# Side-chain swaps in a nanobody designed against an anti-sigma factor antagonist

A glutamate projecting from a helix, right beside a pair of leucines, was the most distinctive residue of the site modelled on this anti-sigma factor antagonist from Gammaproteobacteria. All structures and binding effects described here were computed, not measured.

Target sequence: MLLKHRTQDNVDIVELGGRLVMADAAQARSELLAVVRRGTGRLVVDLSDVGFVDSSGLSVLIAAFKAIEERSGKMVLAGLSPEIQALLELTRLNEIFLVFADAERAVEYLVSAE

Starting nanobody (VHH) sequence: EVQLLESGGGEVQPGGSLRLSCAASGFTFSSYFMSWYRQAPGKQREWVSTINTDGRTYYAESVKGRFTISRDNAKNTLYLQMSSLRAEDTAVYYCAKITVTRGDDLQISYSWGQGTLVTVKP

Here is the predicted structure of the unmutated complex.
């Protein structure tokens, strides 16, 4: 699991890579929550390099969402593969997360929503 | 007991077509997302397509426009219509039932069939 963090236009962008599964979930959770705690309160999670997500991986995304909501922030997703989009629908997480085609569109949304 | 039985595989020339079927039993078929996966020799099993309970469909980019997933809930059968077949489509194709279990955390599990071989001649 690779995680890269950058800030653009006062928006945190976290790029995840590889597989977001049980073996990597604890580290991904810790790193993502650290970004939520120390960051701008506006978060894009970019999944464009993520090939597979299991239940543990979804739990990481949910934990980050709850944490950013507790500080009155906003989190959106970007770059989902069709398999992961189907998974969001299956779990009804598509009703919770806003999803964008790529990180640039997600940043534009978060900046304009101010 | 959940049972998934794939059929319809075989040998085909490049550009040809095949229709795969998956006969399902042991569960309420109409209540579950169903998927096709495939596994080429020496490679990991890869996702091909998913159909949800209301008929919405999703495809891997490599098969989009060439494969069509469908279901017949009255016959408890999942289908994959394959057209414009290429050598890289050669694989064992697996039917999968996707189960979401809710409790303290979400759990996603798969039930697999035994597979049907598709060979696209060079």
């Amino acid at each position: 699991m690779l995680l890269k963090h950058r800030t653009q236009d006062n928006v945190d962008i976290v790029e995840l890579g590889g597989r977001l599964v049980m073996a990597d979930a604890a580290q991904a959770r810790s790193e993502l929550l650290a970004v939520v705690r120390r960051g701008t309160g506006r978060l894009v999670v970019d999944l464009s390099d993520v090939g597979f997500v299991d239940s543990s991986g979804l739990s990481v995304l949910i934990a980050a969402f709850k944490a950013i909501e507790e500080r009155s922030g906003k989190m959106v997703l970007a770059g989902l593969s069709p398999e992961i989009q189907a998974l969001l629908e299956l779990t009804r997480l598509n009703e919770i997360f806003l999803v964008f085609a790529d990180a640039e569109r997600a940043v534009e949304y978060l900046v304009s929503a101010e | 007991e959940v049972q998934l039985l794939e059929s319809g595989g075989g040998e085909v020339q490049p550009g040809g077509s095949l229709r795969l079927s998956c006969a399902a039993s042991g569960f309420t078929f109409s209540s579950y997302f169903m998927s096709w996966y495939r596994q080429a020799p020496g490679k990991q099993r890869e996702w091909v397509s998913t159909i949800n309970t209301d008929g919405r469909t999703y495809y891997a980019e490599s098969v989009k426009g060439r494969f069509t997933i469908s279901r017949d809930n009255a016959k408890n059968t999942l289908y994959l219509q394959m057209s414009s077949l290429r050598a890289e489509d050669t694989a064992v194709y697996y039917c999968a039932k996707i189960t979401v279990t809710r409790g303290d955390d979400l759990q996603i599990s798969y039930s697999w069939g035994q597979g049907t071989l598709v060979t696209v001649k060079p």

Residues are numbered sequentially along each chain, not by an antibody scheme. In the starting model, the binder's CDR2 loop gathered around that glutamate, Glu89, while CDR1 touched target Glu89 and Leu90. CDR3 covered target Leu87, Leu90 and Thr91, and the framework met target Pro82 and Glu83. Each step applied one or more swaps to the parent, meaning the best design up to that point.

## Step 1: Thr50→Lys

Thr50, in the binder's CDR2, rested against target Ala86. The prediction was that if lysine took its place, binding would drop sharply. The variant could not be placed reliably on the target. A long, charged side chain probably did not fit where a small one had sat close to the helix. The swap was discarded.

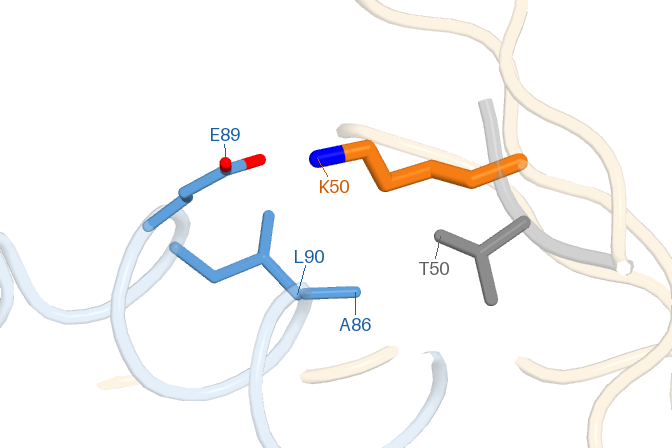
Thr50→Lys, with the old side chain in gray, the new one in orange, and target Ala86, Glu89 and Leu90 in blue. Each close-up shows one of several predicted models, with close polar atoms joined by dashes; the description keeps to bonds found in a majority of the models.

## Step 2: Phe33→Met

The ring of Phe33, in CDR1, lay against target Glu89 and Leu90. It seemed from the computation that methionine left affinity lower. No dependable model of the complex emerged, but a flexible chain may cover this surface less well than a broad, rigid ring. Phe33 stayed.

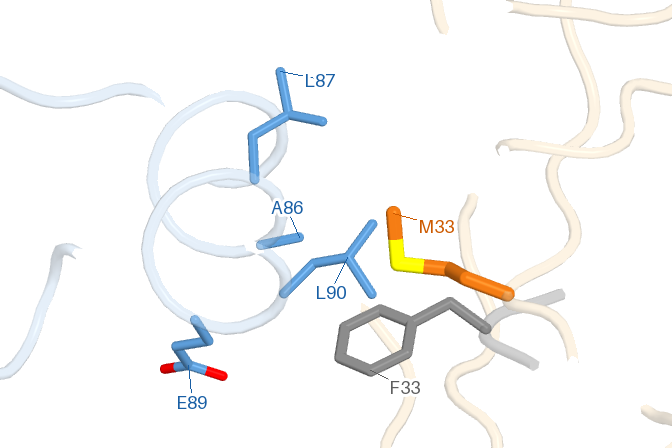
Phe33→Met beside target Ala86, Leu87, Glu89 and Leu90.

## Step 3: Leu106→Ile

Leu106, in CDR3, touched target Thr91. For the isoleucine variant, predicted binding was on par with the parent's. Ile106 kept the contact with Thr91 and also reached target Leu93. This nonpolar patch apparently accepted either isomer, and the added contact brought no clear benefit. The parent was retained.

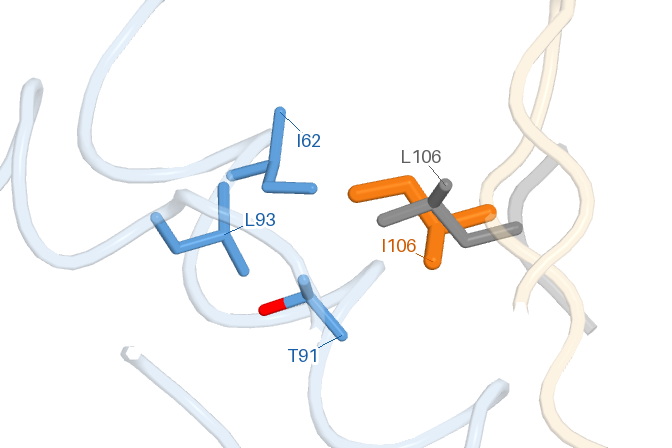
Leu106→Ile with target Ile62, Thr91 and Leu93.

## Step 4: Gln107→Glu

Gln107, also in CDR3, only grazed target Ser55. The swap to glutamate was computed to be neutral for binding. Glu107 made the same marginal contact, so the new negative charge probably had little to interact with at this edge of the interface. It was not carried forward.

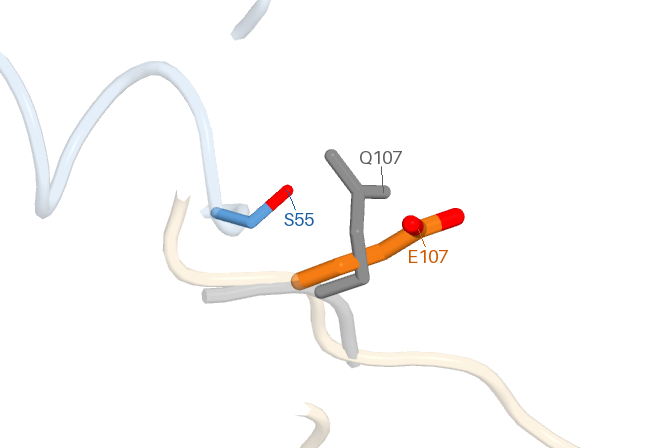
Gln107→Glu near target Ser55.

## Step 5: Phe33→Trp

This swap enlarged the CDR1 ring that lay on target Glu89 and Leu90. Predicted affinity was classed as improved. Trp33 kept both neighbors and extended to target Ala86. Elsewhere, binder Thr50 lost its contact with Ala86, and binder Asn52 lost its hydrogen bond to Glu89.

Taken with the methionine result, this suggested that a wide aromatic face suits this part of the helix, enough to outweigh those losses. The Trp33 variant became the parent.

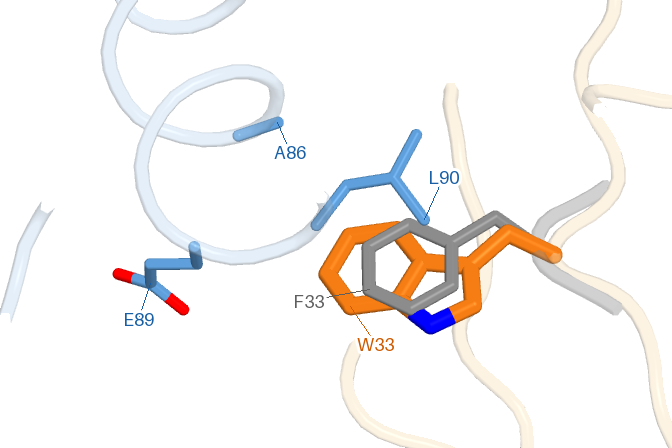
Phe33→Trp with target Ala86, Glu89 and Leu90.

## Step 6: Tyr58→Asp

In the new parent, Tyr58 of CDR2 leaned on target Ala86 and Glu89 and formed a hydrogen bond with the latter. If aspartate replaced it, binding was expected to fall steeply. No trustworthy binding arrangement was found. The swap removed the ring and would have set a negative charge near Glu89, either of which could account for the loss. The parent stood.

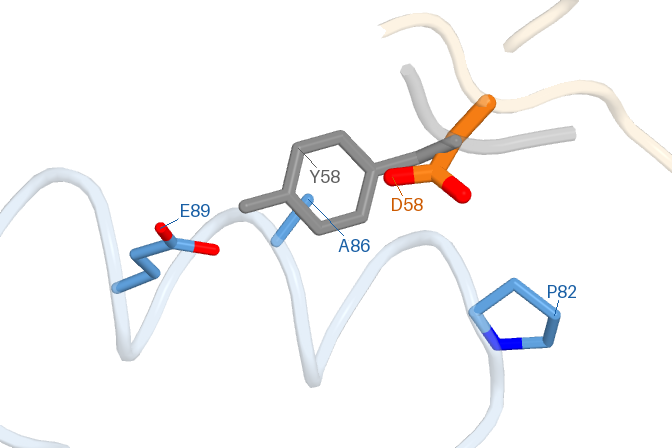
Tyr58→Asp alongside target Pro82, Ala86 and Glu89.

## Step 7: Arg56→His + Leu106→Trp + Ile108→Val

Arg56, in CDR2, formed a salt bridge with target Glu89. In CDR3, Leu106 now contacted target Leu58, Thr91 and Leu93, and Ile108 touched Thr91. Together, the swaps appeared to leave modelled affinity far lower.

The complex was too uncertain for new contacts to be read. Histidine, shorter and mostly uncharged, would be unlikely to keep the salt bridge, while tryptophan might crowd its patch and valine offers less nonpolar surface. The blame could not be assigned to any one swap, and none was kept.

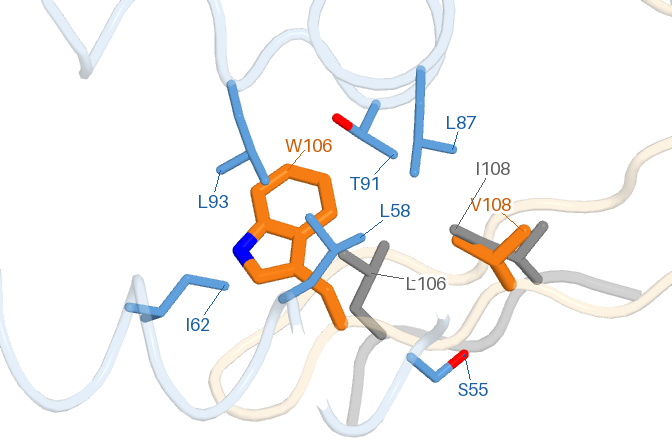
Leu106→Trp + Ile108→Val among target Ser55, Leu58, Ile62, Leu87, Thr91 and Leu93.

## Step 8: Arg56→Gly + Tyr59→Met + Arg102→Ser

Binder Arg56 was paired with target Glu89, and Tyr59 of CDR2 just brushed target Pro82. Arg102, in CDR3, lay against target Thr91 and hydrogen-bonded to its backbone. The triple variant's computed binding was weaker than the parent's.

Neither Gly56 nor Ser102 held a consistent contact with the target, while Met59 brushed Pro82 as before. Loss of the arginines' interactions was the likeliest cause, although this step did not separate the swaps. The parent was unchanged.

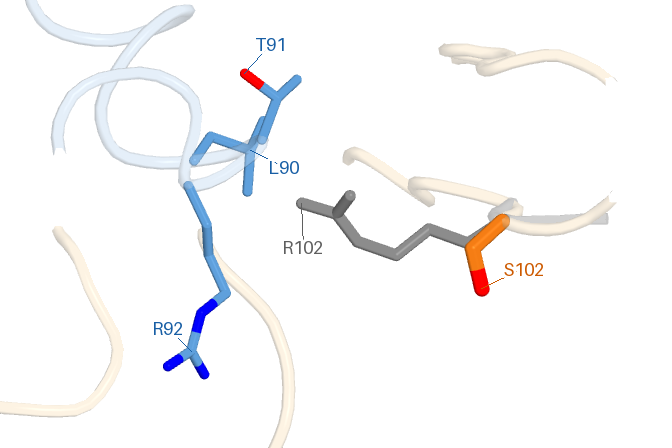
Arg102→Ser near target Leu90, Thr91 and Arg92.

## Step 9: Asp54→Glu + Tyr58→Phe + Asp105→Glu

Asp54 in CDR2 and Asp105 in CDR3 had no lasting contact with the target, whereas binder Tyr58 touched target Ala86 and hydrogen-bonded to Glu89. The combination was predicted to be favorable for binding.

Both new glutamates remained unengaged. Phe58 lacked the hydroxyl needed for the hydrogen bond, but its ring lay across target Gln85, Ala86 and Glu89. Better seating of the ring was a plausible explanation, though this step alone could not establish it. All three swaps passed into the new parent.

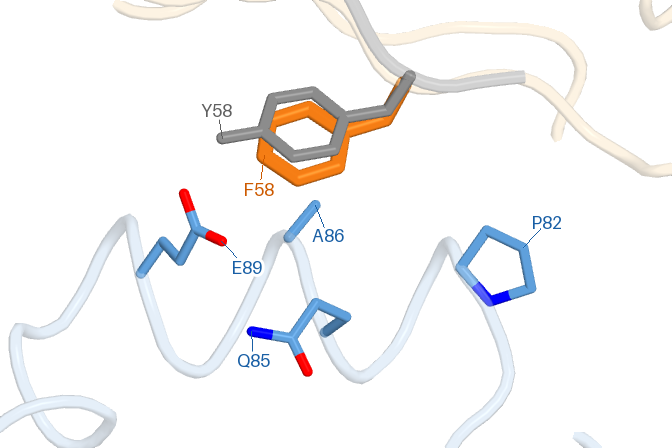
Tyr58→Phe with target Pro82, Gln85, Ala86 and Glu89.

## Step 10: Ile98→Met

Ile98, in CDR3, made a nonpolar contact with target Leu90. With methionine there, predicted affinity was classed as severely compromised. The variant had no well-defined position on the target. Because methionine is also nonpolar and similar in size, the compact, branched shape of isoleucine may have been what mattered. Ile98 was retained.

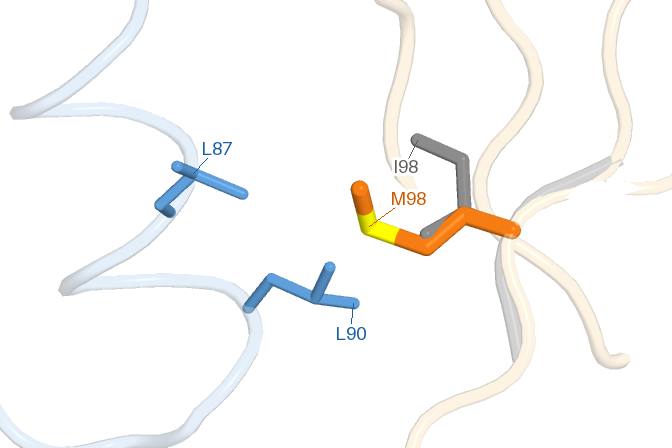
Ile98→Met, overlaid on the parent's pose, with target Leu87 and Leu90.

## Step 11: Ile98→Trp

The same binder isoleucine, next to target Leu90, was exchanged for a large aromatic residue. If this swap was made, binding was predicted to go down greatly. Again the modelled complex was unreliable. Tryptophan was probably too bulky, and both results at this position pointed to a space with strict demands on shape. The swap was dropped.

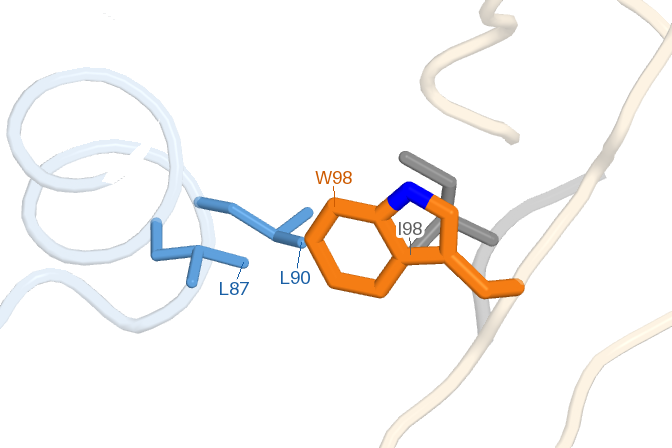
Ile98→Trp, superimposed on the parent's pose, with target Leu87 and Leu90.

## Step 12: Phe58→Asn + Tyr59→Ile + Arg102→Tyr

Binder Phe58 covered target Gln85, Ala86 and Glu89, Tyr59 skimmed target Pro82, and Arg102 hydrogen-bonded to the backbone of target Thr91. It seemed that these swaps left computed affinity much lower. No new contacts could be assigned with confidence. Removing both the ring at position 58 and the arginine at position 102 may have loosened two separate parts of the interface, but the individual effects were unresolved. The parent was kept.

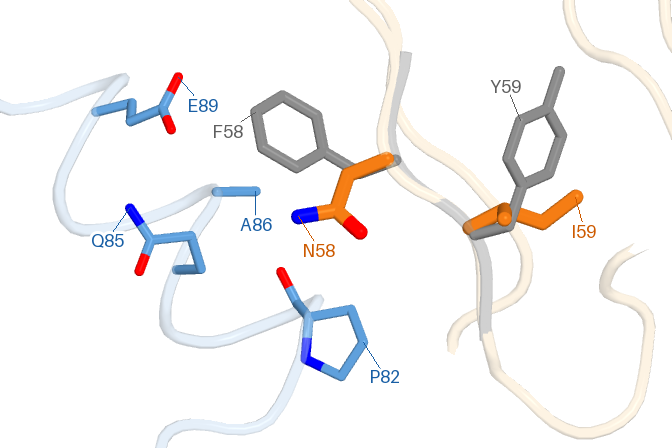
Phe58→Asn + Tyr59→Ile, laid onto the parent's pose, with target Pro82, Gln85, Ala86 and Glu89.

## Step 13: Thr53→Pro

Thr53 sat in CDR2 without any persistent contact with the target. For the proline variant, modelled binding was stronger than the parent's. Pro53 made no such contact either, so the contacts did not explain the gain. Proline restricts the backbone and might have steadied the loop bearing Arg56 and Phe58, but that remained conjecture. This variant became the parent.

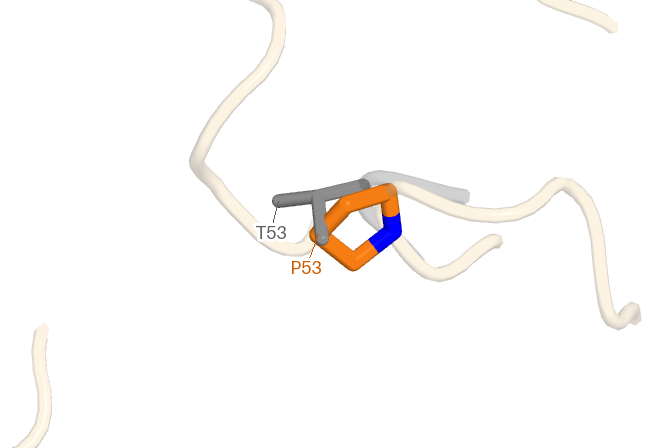
Thr53→Pro, with no target residue close enough to be drawn.

## Step 14: Phe58→Tyr

This swap restored the hydroxyl to the binder ring that lay across target Gln85, Ala86 and Glu89. It was predicted to be unfavorable for binding. Tyr58 regained its hydrogen bond to Glu89 and still touched Ala86, but lost contact with Gln85.

As a single swap, this supported a role for phenylalanine in the gain at step 9. The hydrogen bond may not have repaid the cost of stripping water from the hydroxyl and shifting the ring. Phe58 stayed.

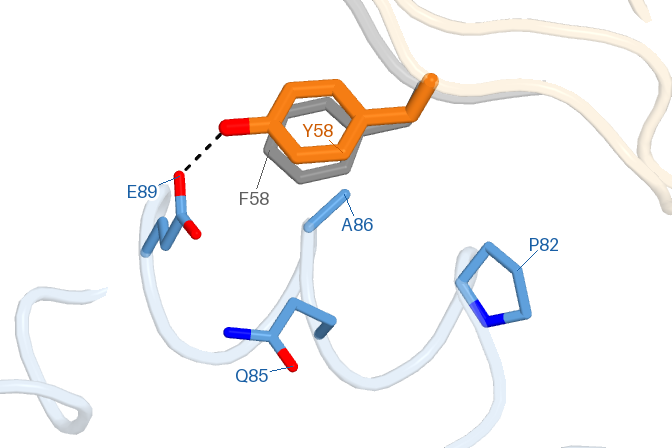
Phe58→Tyr beside target Pro82, Gln85, Ala86 and Glu89.

## Step 15: Arg102→Thr

Binder Arg102 hydrogen-bonded to the backbone of target Thr91, but also sat near the like charge of target Arg92. With threonine, expected affinity fell into the compromised class. Thr102 did not engage the target in any sustained way. The long side chain's hydrogen bond was apparently worth more than any relief from repulsion, and the arginine was retained.

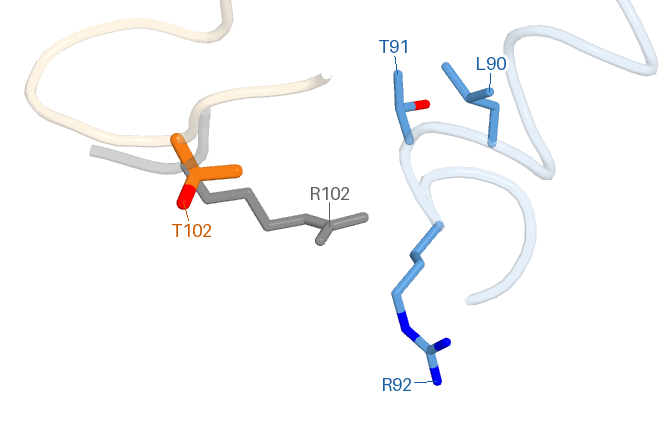
Arg102→Thr with target Leu90, Thr91 and Arg92.

## Step 16: Phe58→Tyr + Val100→Ile + Arg102→Thr

Val100, in CDR3, nestled against target Leu90 and Thr91. Binder Phe58 still covered target Gln85, Ala86 and Glu89, and binder Arg102 still reached the Thr91 backbone. The combination was computed to be strongly unfavorable for binding, and it yielded no credible bound structure.

Two of these swaps had each weakened predicted binding alone, so their costs may have accumulated. The larger Ile100 could have added crowding, but it was never tested separately. The parent remained.

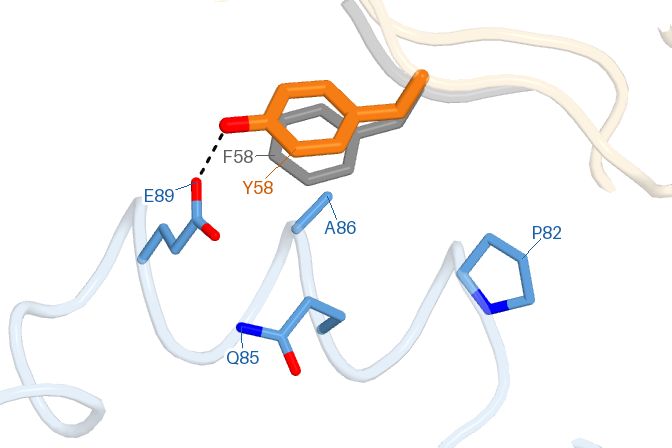
Phe58→Tyr shown with target Pro82, Gln85, Ala86 and Glu89.

## The resulting design: Phe33→Trp + Thr53→Pro + Asp54→Glu + Tyr58→Phe + Asp105→Glu

The best design was the one formed in step 13. Its predicted binding was far better than that of the starting nanobody, and its interface was modelled with moderate confidence.

Final sequence: EVQLLESGGGEVQPGGSLRLSCAASGFTFSSYWMSWYRQAPGKQREWVSTINPEGRTFYAESVKGRFTISRDNAKNTLYLQMSSLRAEDTAVYYCAKITVTRGDELQISYSWGQGTLVTVKP

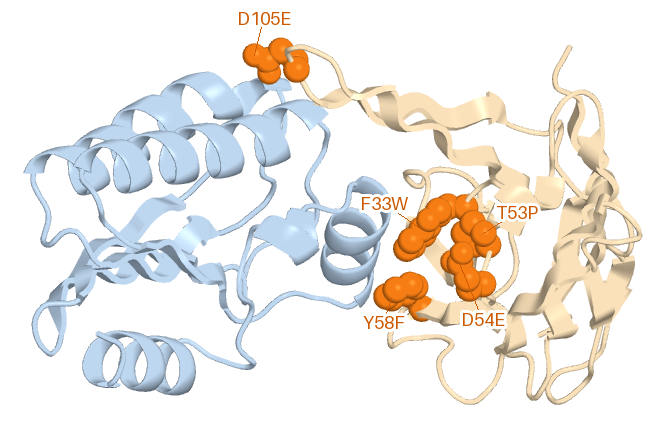
The whole final complex, with the target in pale blue, the binder in pale orange, and side chains that differ from the start as orange spheres.

## What this target wants from a binder

The predictions favored aromatic cover for the target helix from Gln85 to Leu90. At binder position 33, tryptophan outperformed phenylalanine, which outperformed methionine. At position 58, phenylalanine was preferred to tyrosine despite the lost hydrogen bond. Proline was favored at position 53, for reasons the contacts did not reveal.

The favored design also kept branched nonpolar residues in CDR3: Ile98 and Val100 on target Leu90, and Leu106 and Ile108 on target Thr91, with isoleucine tolerated at 106. Framework Trp47, never varied, covered target Pro82 and Glu83. Polar links ran from binder Arg102 to the Thr91 backbone, from the Ile108 backbone to target Ser55, and from Arg56 to target Glu89, although Arg56 was only ever replaced alongside other swaps.

The predictions argued against lysine at binder position 50, small polar or acidic residues at 58, methionine or tryptophan at 98, and short side chains at 102.